Mutating a minibinder against a universal stress protein

The starting design, a 68-residue minibinder, lays its first strand alongside a strand of its target, a universal stress protein from Gammaproteobacteria, and rests its second helix on the neighboring surface. Every structure and outcome here is computed, and nothing has been measured.

Target sequence: MYNRVLVPIDGSETSMAALREAIRIGQCQQVGTQIRLLYVIDTLSNVPQTETSPSYIKEIYAQARKYGQDILDQAKQEIESAGLRVETRLVELKRSSDRIPQVIADEAKAMPAELLVMGTHGRRGLNYLLLGSVAEGVMRLTLCPVLLVRSS

Starting binder: MKYSPDDEIEVFAFFKNDNNWPFPFEFYPNDPEDRKRRLEAAKEAAKERGEGGEKFLKFVEFLEKIYS

This is the structural model for those sequences.
């Protein structure tokens, strides 16, 4: 049984397809499945390079946190409505050296996750699959089994 | 296995064994013949591989339960 399931989401259709597949898997297992939703905020990408105003930067962080929390809250409701246990994690990148794949791999280890379900890009087969940078990084960093989901 | 109106999803399963030998395993749940063929091949491969194969077999049996 794979009962502790980590699902990174970012609001994209691909990530929501992965969430729906994780919900279906949890319903198939019937008992004991807990989904942990993870939203990672890349705040450094949202700040103009020339901006140094502390109040403006604080507002950008606040808006990014609200957006991520709203996505987590909506997804949590969907999981609860499906009869599954859910926890949410909102994680903010604070250093330019921090990377989304490492945050995901660290969360998988800390949970500990038995299964990681996430969205991806690409073509059929590993020889033709063009993984997004997040999925590729996660695959390199974690020993947790991974399901990559793509809506075609 | 439940049939979904999202029959156009693709799922790619990846498993690393504890001996650092990754088992990339491609899986298309909405193609019943491909699904059956790939699951059977994966089970046979897992049985032929000592300790690392047992963990992979459990993962393949999980996929079979979820997608068969």
């Amino acid at each position: 049984m794979y009962n502790r399931v980590l699902v990174p989401i970012d609001g994209s259709e691909t990530s929501m397809a992965a969430l729906r597949e994780a919900i279906r898997i949890g319903q198939c297992q019937q008992v004991g499945t807990q989904i942990r939703l993870l939203y990672v905020i890349d705040t450094l990408s949202n700040v103009p390079q020339t901006e140094t105003s502390p109040s403006y930067i604080k507002e950008i962080y606040a808006q990014a946190r609200k957006y991520g929390q709203d996505i987590l809250d909506q997804a949590k409701q969907e999981i609860e409505s499906a009869g599954l246990r859910v926890e949410t994690r909102l994680v903010e990148l604070k250093r330019s050296s921090d990377r989304i794949p490492q945050v995901i791999a660290d969360e998988a280890k800390a949970m500990p996750a038995e299964l990681l379900v996430m969205g991806t890009h690409g073509r059929r087969g590993l020889n033709y699959l063009l993984l997004g940078s997040v999925a590729e990084g996660v695959m390199r960093l974690t020993l947790c089994p991974v399901l990559l989901v793509r809506s075609s | 296995m439940k049939y979904s109106p999202d029959d156009e999803i693709e799922v790619f399963a990846f498993f690393k064994n504890d001996n650092n030998w990754p088992f990339p395993f491609e899986f298309y749940p909405n193609d019943p013949e491909d699904r059956k063929r790939r699951l059977e091949a994966a089970k046979e491969a897992a049985k032929e591989r000592g300790e690392g194969g047992e963990k992979f077999l459990k993962f393949v049996e999980f996929l079979e339960k979820i997608y068969s």

Binder residues E8, E10, F12 and F14 form backbone hydrogen bonds with the target's S152, R150, L148 and V146, respectively. On the helix, F59, F62, I66 and Y67 cover a patch that includes the target's Y2, E21, R24, I25 and P145. Each step mutates the current lead, initially this design, and is compared with it.

1. The binder's F59, in the second helix, lies against the target's Y2 and P145. Is the prediction for F59L a gain, a loss or no change? A loss. Leucine keeps Y2 and adds a backbone hydrogen bond to it, but no longer reaches P145. A broad aromatic ring probably bridges these residues better than a shorter, branched side chain.

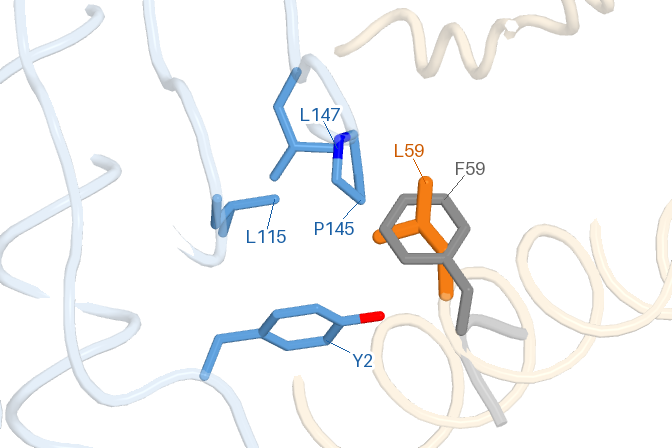
F59L beside the target's Y2, L115, P145 and L147, with the old side chain in gray, the new one in orange and target residues in blue. Here and below, any dashes link polar atoms that lie close in one sampled model; only those that persist from model to model count as bonds in the text.

2. On the binder's strand, F14 touches the target's M139 and L148, while on its helix I66 touches I25 and C28 and hydrogen-bonds through the backbone to R24. True or false: F14L+I66M is predicted to favor binding. False; modelled binding is about the same. Both replacements keep those contacts, and methionine also reaches the target's Q29. Preserving hydrophobic character seems sufficient here, although opposing effects could be canceling. The lead stays.

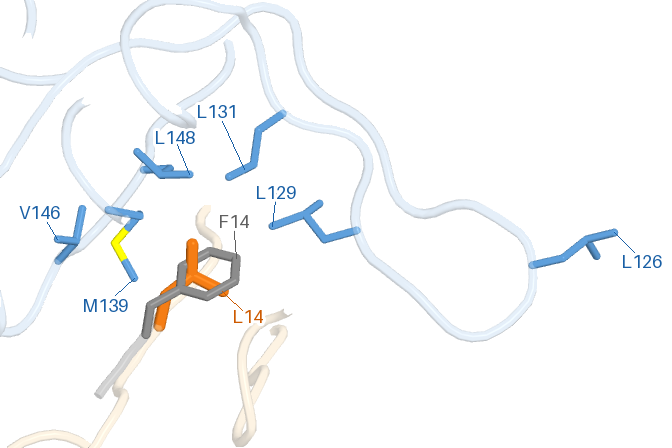
F14L among target residues including M139, V146 and L148.

3. F14M+Y67Q changes the same strand position along with the binder's Y67, which leans on the target's E21 and R24 and hydrogen-bonds to E21. Would this be a predicted step backward? Yes, computed binding worsens. Methionine preserves the contacts of F14, but glutamine finds no lasting partner, and the binder's I66 loses the target's C28. Removing the tyrosine is the likelier cause, though the pair does not isolate it.

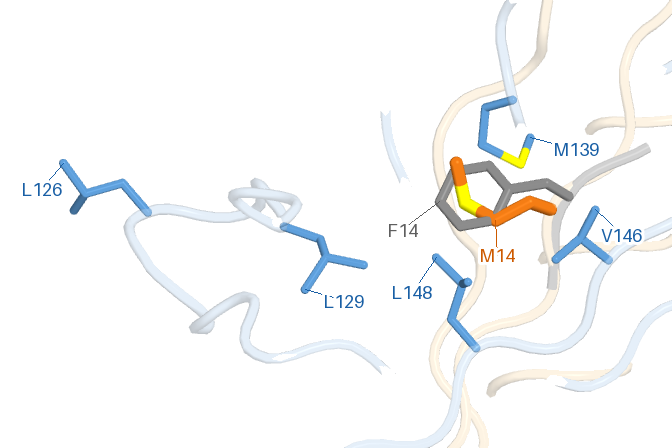
F14M near the target's M139, V146 and L148.

4. The binder's E8, in the loop before the first strand, makes two hydrogen bonds with the target's last residue, S152. Is the E8R variant predicted to bind more strongly? No, it appears comparable, and the lead is unchanged. Arginine retains the bond between the two backbones and loses the other. Tolerating a charge reversal suggests that this position contributes mainly through its backbone.

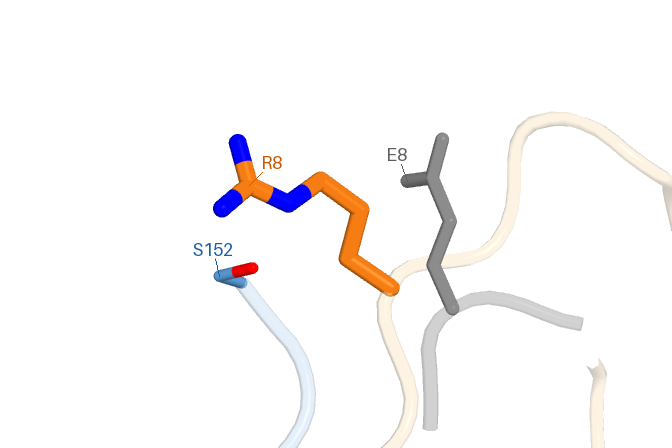
E8R next to the target's S152.

5. K2L+F62L alters the binder's K2, a loop residue with no persistent target contact, and its helical F62, which nestles among the target's Y2, I25, Q29 and L115. Should this variant be expected to bind worse than the current lead? Yes, far worse. The binder's L2 is no more engaged than the lysine was, and L62 keeps only Y2. Leucine probably underfills the space the ring occupied, though a contribution from K2L cannot be excluded.

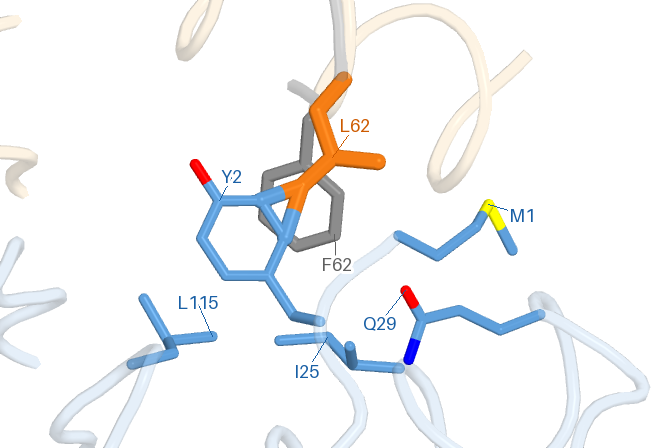
F62L with the target's M1, Y2, I25, Q29 and L115.

6. The binder's F12 pairs with the backbone of the target's L148 and rests its ring on L129 and R150. True or false: F12K makes a weaker binder in the prediction. False; computed binding barely shifts. Lysine gives up both ring contacts but keeps the backbone bond, which may be enough in this design. F12 remains in the lead.

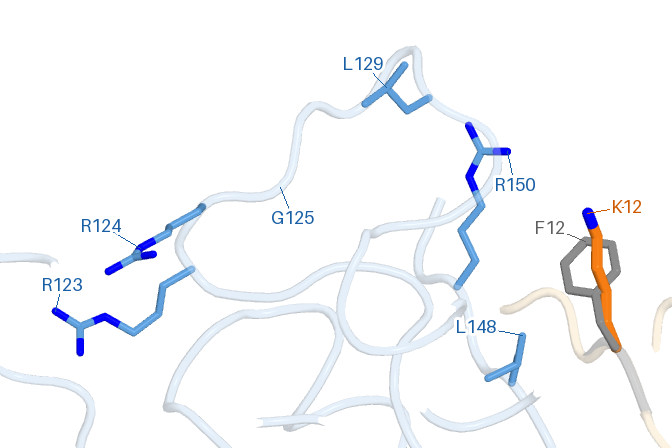
F12K near target residues including L129, L148 and R150.

7. The binder's V11, on the paired strand, sits against the target's L147. Does V11K bring a predicted gain, a loss or no change? A loss. Lysine trades L147 for a salt bridge with the target's E21. The backbone bond from the binder's E8 to S152 also goes, as does the contact of its F14 with L148. The charge pair apparently cannot replace a compact hydrophobic residue well suited to a strand.

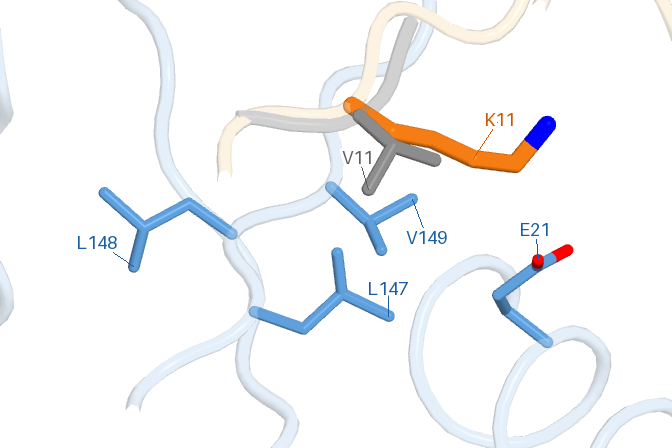
V11K with the target's E21, L147, L148 and V149.

8. Near the end of the helix, the binder's I66 meets the target's I25 and C28, with a backbone hydrogen bond to R24. True or false: relative to the current lead, I66V should favor modelled binding. False; it is predicted to disfavor it. Valine still touches I25 and C28, but the bond to R24 disappears. Since methionine was tolerated in step 2, valine's shorter reach or poorer fit to a helix may be responsible.

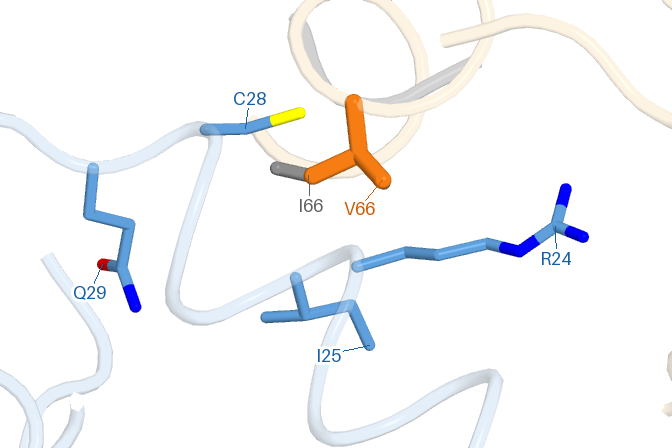
I66V facing the target's R24, I25, C28 and Q29.

9. Y28V+F62L pairs a mutation at the binder's Y28, on the second strand and without lasting target contact, with replacement of the ring that touches the target's Y2, I25, Q29 and L115. Would the models count this as a step backward? Yes, predicted binding worsens greatly. V28 stays out of the interface, and L62 holds Y2 and Q29 but loses I25 and L115. Two large losses now share F62L, making it the likely cause, although it is never tried alone.

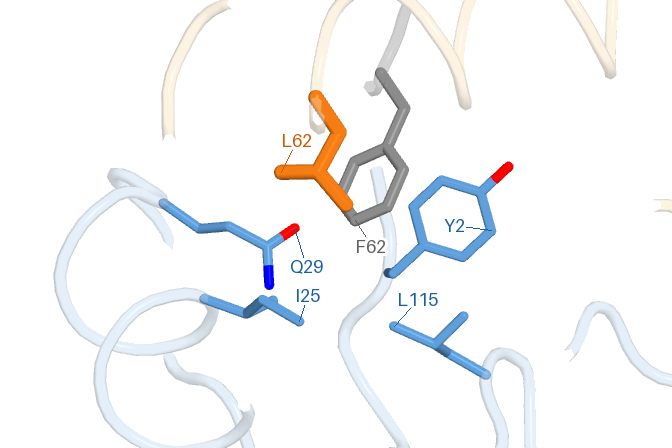
F62L alongside the target's Y2, I25, Q29 and L115.

10. The binder's A13, on the first strand, only grazes the target's V146 and L147, while its Y67 engages E21 and R24. Is A13V+Y67E predicted to bind more strongly? No, it appears to bind far more weakly. Valine gains contact with L147 and glutamate forms a salt bridge with R24, but the hydrogen bond and packing with E21 are gone. A negative charge near E21 may be unwelcome, or valine may crowd the strand; the two effects cannot be separated.

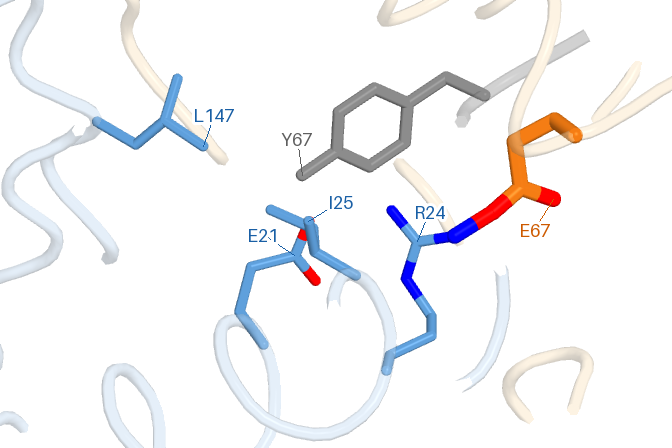
Y67E near the target's E21, R24, I25 and L147.

11. The binder's E10 holds the target's R150 through both a backbone hydrogen bond and a salt bridge. Should E10I be expected to bind worse than the current lead? No, it should bind better, and E10I is carried forward. Isoleucine keeps the backbone bond and lies against R150 in place of the charge pair. Its branched side chain favors strand geometry, which may be worth more than an exposed salt bridge.

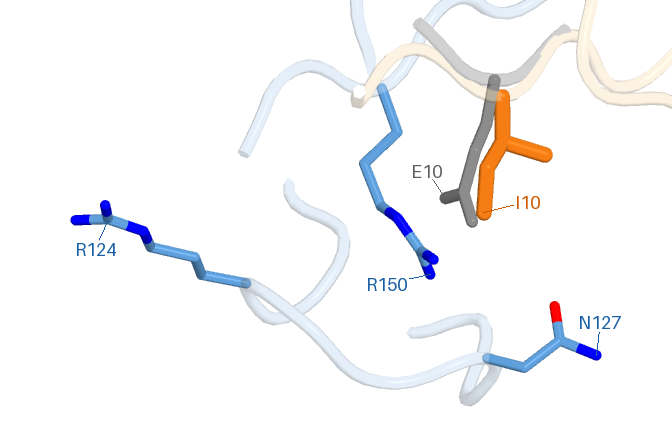
E10I with the target's R124, N127 and R150.

12. In the current lead, the binder's F14 touches the target's M139 and pairs with the backbone of V146. True or false: F14Y weakens predicted binding. False, the modelled binder becomes stronger, and F14Y joins E10I in the lead. Tyrosine keeps both contacts, and its hydroxyl shows no new hydrogen bond to the target. Elsewhere, the binder's M1 settles against the target's R24, I25 and C28. The local contacts do not explain the gain.

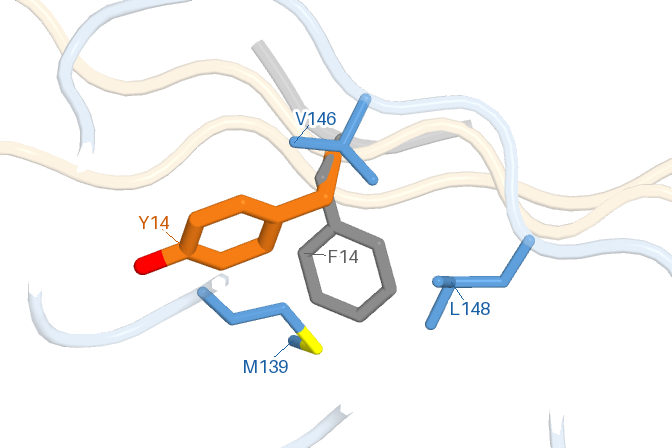
F14Y beside the target's M139, V146 and L148.

13. With E10I+F14Y in place, the binder's F12 both touches the target's L148 and bonds to its backbone. Is F12K now a predicted gain, a loss or no change? A large loss. Lysine keeps only the backbone bond, and the binder's M1 leaves the target's R24, I25 and C28. The same mutation was neutral in step 6, so the ring's value seems to depend on its setting, perhaps because it now covers L148.

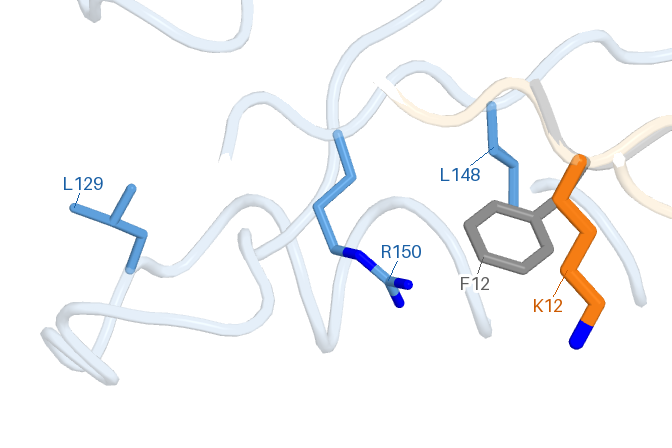
F12K with the target's L129, L148 and R150.

14. The binder's K2 just brushes the target's R24, and its Y67 lies against E21 and hydrogen-bonds to it. True or false: K2R+Y67N is expected to favor binding. False; it strongly disfavors binding in the model. The binder shifts on the target, R2 has no stable partner, and N67 bonds to R24 instead of E21. All three variants lacking Y67 have fared worse, which implicates the tyrosine, though each carries a second mutation.

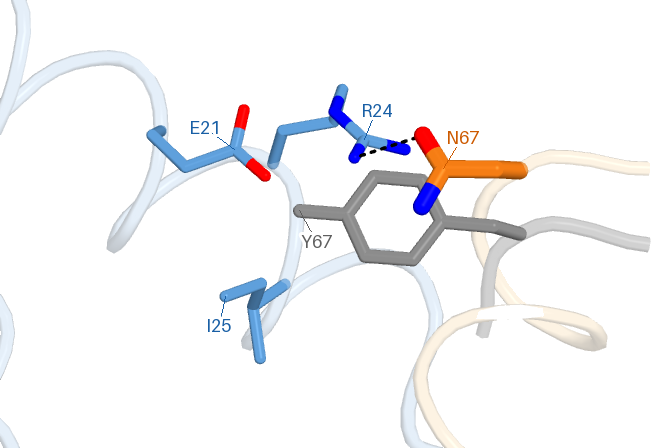
Y67N near the target's E21, R24 and I25.

15. The binder's F59 now spans the target's Y2, L115 and P145. Would F59L be a predicted step backward from this lead? Yes, computed binding worsens sharply. Leucine retains only Y2, and the binder's M1 loses the target's I25 and C28. Together with step 1, this suggests that the hydrophobic patch needs the breadth of the ring in either background.

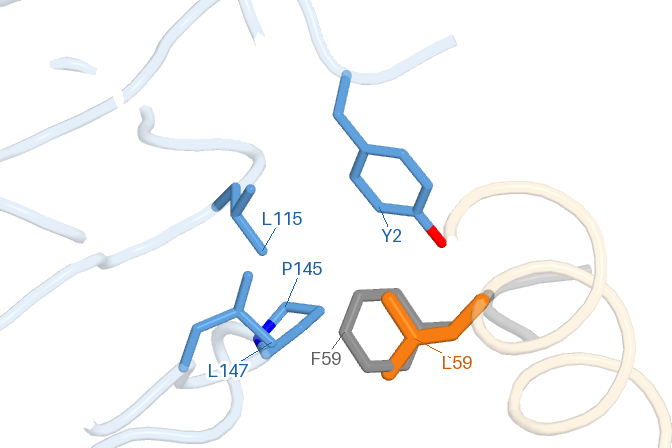
F59L among the target's Y2, L115, P145 and L147.

16. The binder's P29, in a loop, makes only glancing contact with the target's E21. Is the P29R variant predicted to bind more strongly? No, it appears to bind more weakly. Arginine forms a salt bridge with E21 but also approaches the target's positively charged R24, and the binder's M1 loses R24, I25 and C28. Repulsion or a looser loop may offset the new charge pair in this setting.

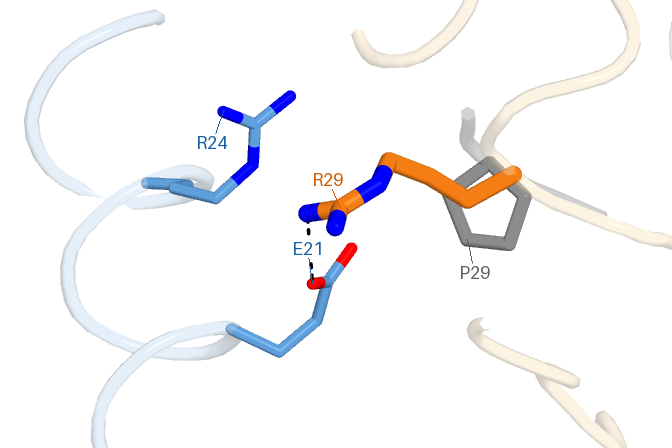
P29R next to the target's E21 and R24.

17. F15V+P29R replaces that proline near the target's E21 along with the binder's F15, which rests on P145 from the first strand. Should the pair be expected to bind worse than the current lead? No, it should bind better, and both mutations are kept. Valine still touches P145. The binder's R29 bridges to E21 and now lies against both E21 and R24, although the like charges remain close and M1 again loses its contacts. The binder's K16 and K55 gain hydrogen bonds to the backbones of the target's T142 and L143, respectively. Comparison with step 16 credits F15V, at least alongside R29; the smaller side chain may let this end of the strand settle closer.

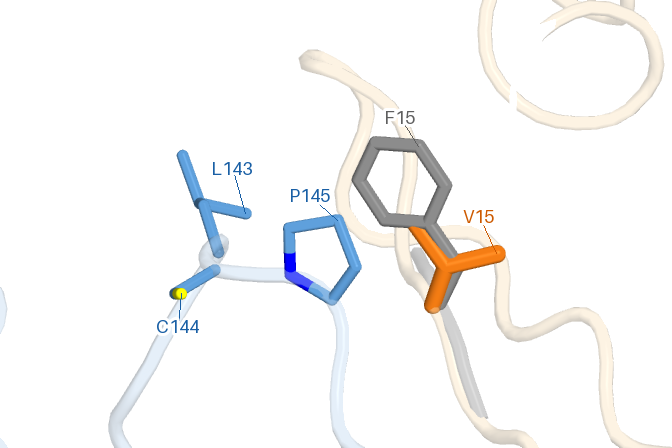
F15V with the target's L143, C144 and P145.

The best design overall carries E10I+F14Y+F15V+P29R. It is predicted to bind far better than the starting design, with a confidently modelled interface.

Final binder: MKYSPDDEIIVFAYVKNDNNWPFPFEFYRNDPEDRKRRLEAAKEAAKERGEGGEKFLKFVEFLEKIYS

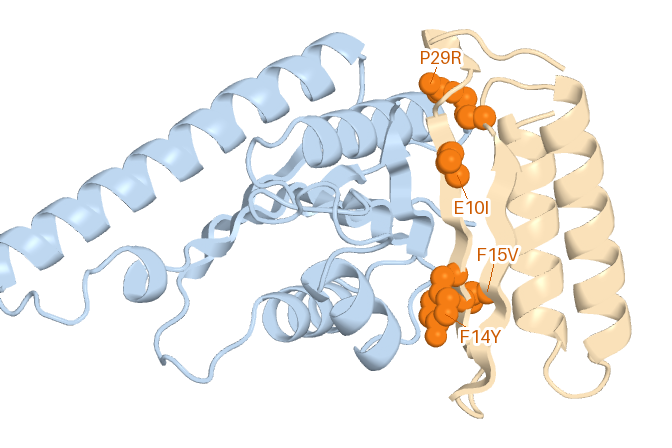
The whole final complex, with the target in pale blue, the binder in pale orange and side chains that differ from the start as orange spheres.

For this target, the predictions favor a binder strand paired by backbone bonds to V146, L148, R150 and S152 and furnished with largely hydrophobic side chains. On the binder, that means isoleucine at 10 opposite R150, valine at 11 on L147, phenylalanine at 12 on L148, tyrosine at 14 on M139 and, at least with R29 present, valine at 15 on P145. The binder's K16 bonds to the target's backbone at M139, R140 and T142, while position 8 accepts either charge.

On the binder's helix, the predictions favor aromatic rings at 59 and 62 over the patch around the target's Y2, isoleucine or possibly methionine at 66 against I25, and tyrosine at 67 reaching E21. The evidence is firmest at 59, since 62 and 67 change only in paired mutations. They discourage shrinking these side chains, placing lysine at 11 or, in the improved strand, at 12, and trading packing for charge: new salt bridges to the target's E21 or R24 never suffice on their own to improve predicted binding.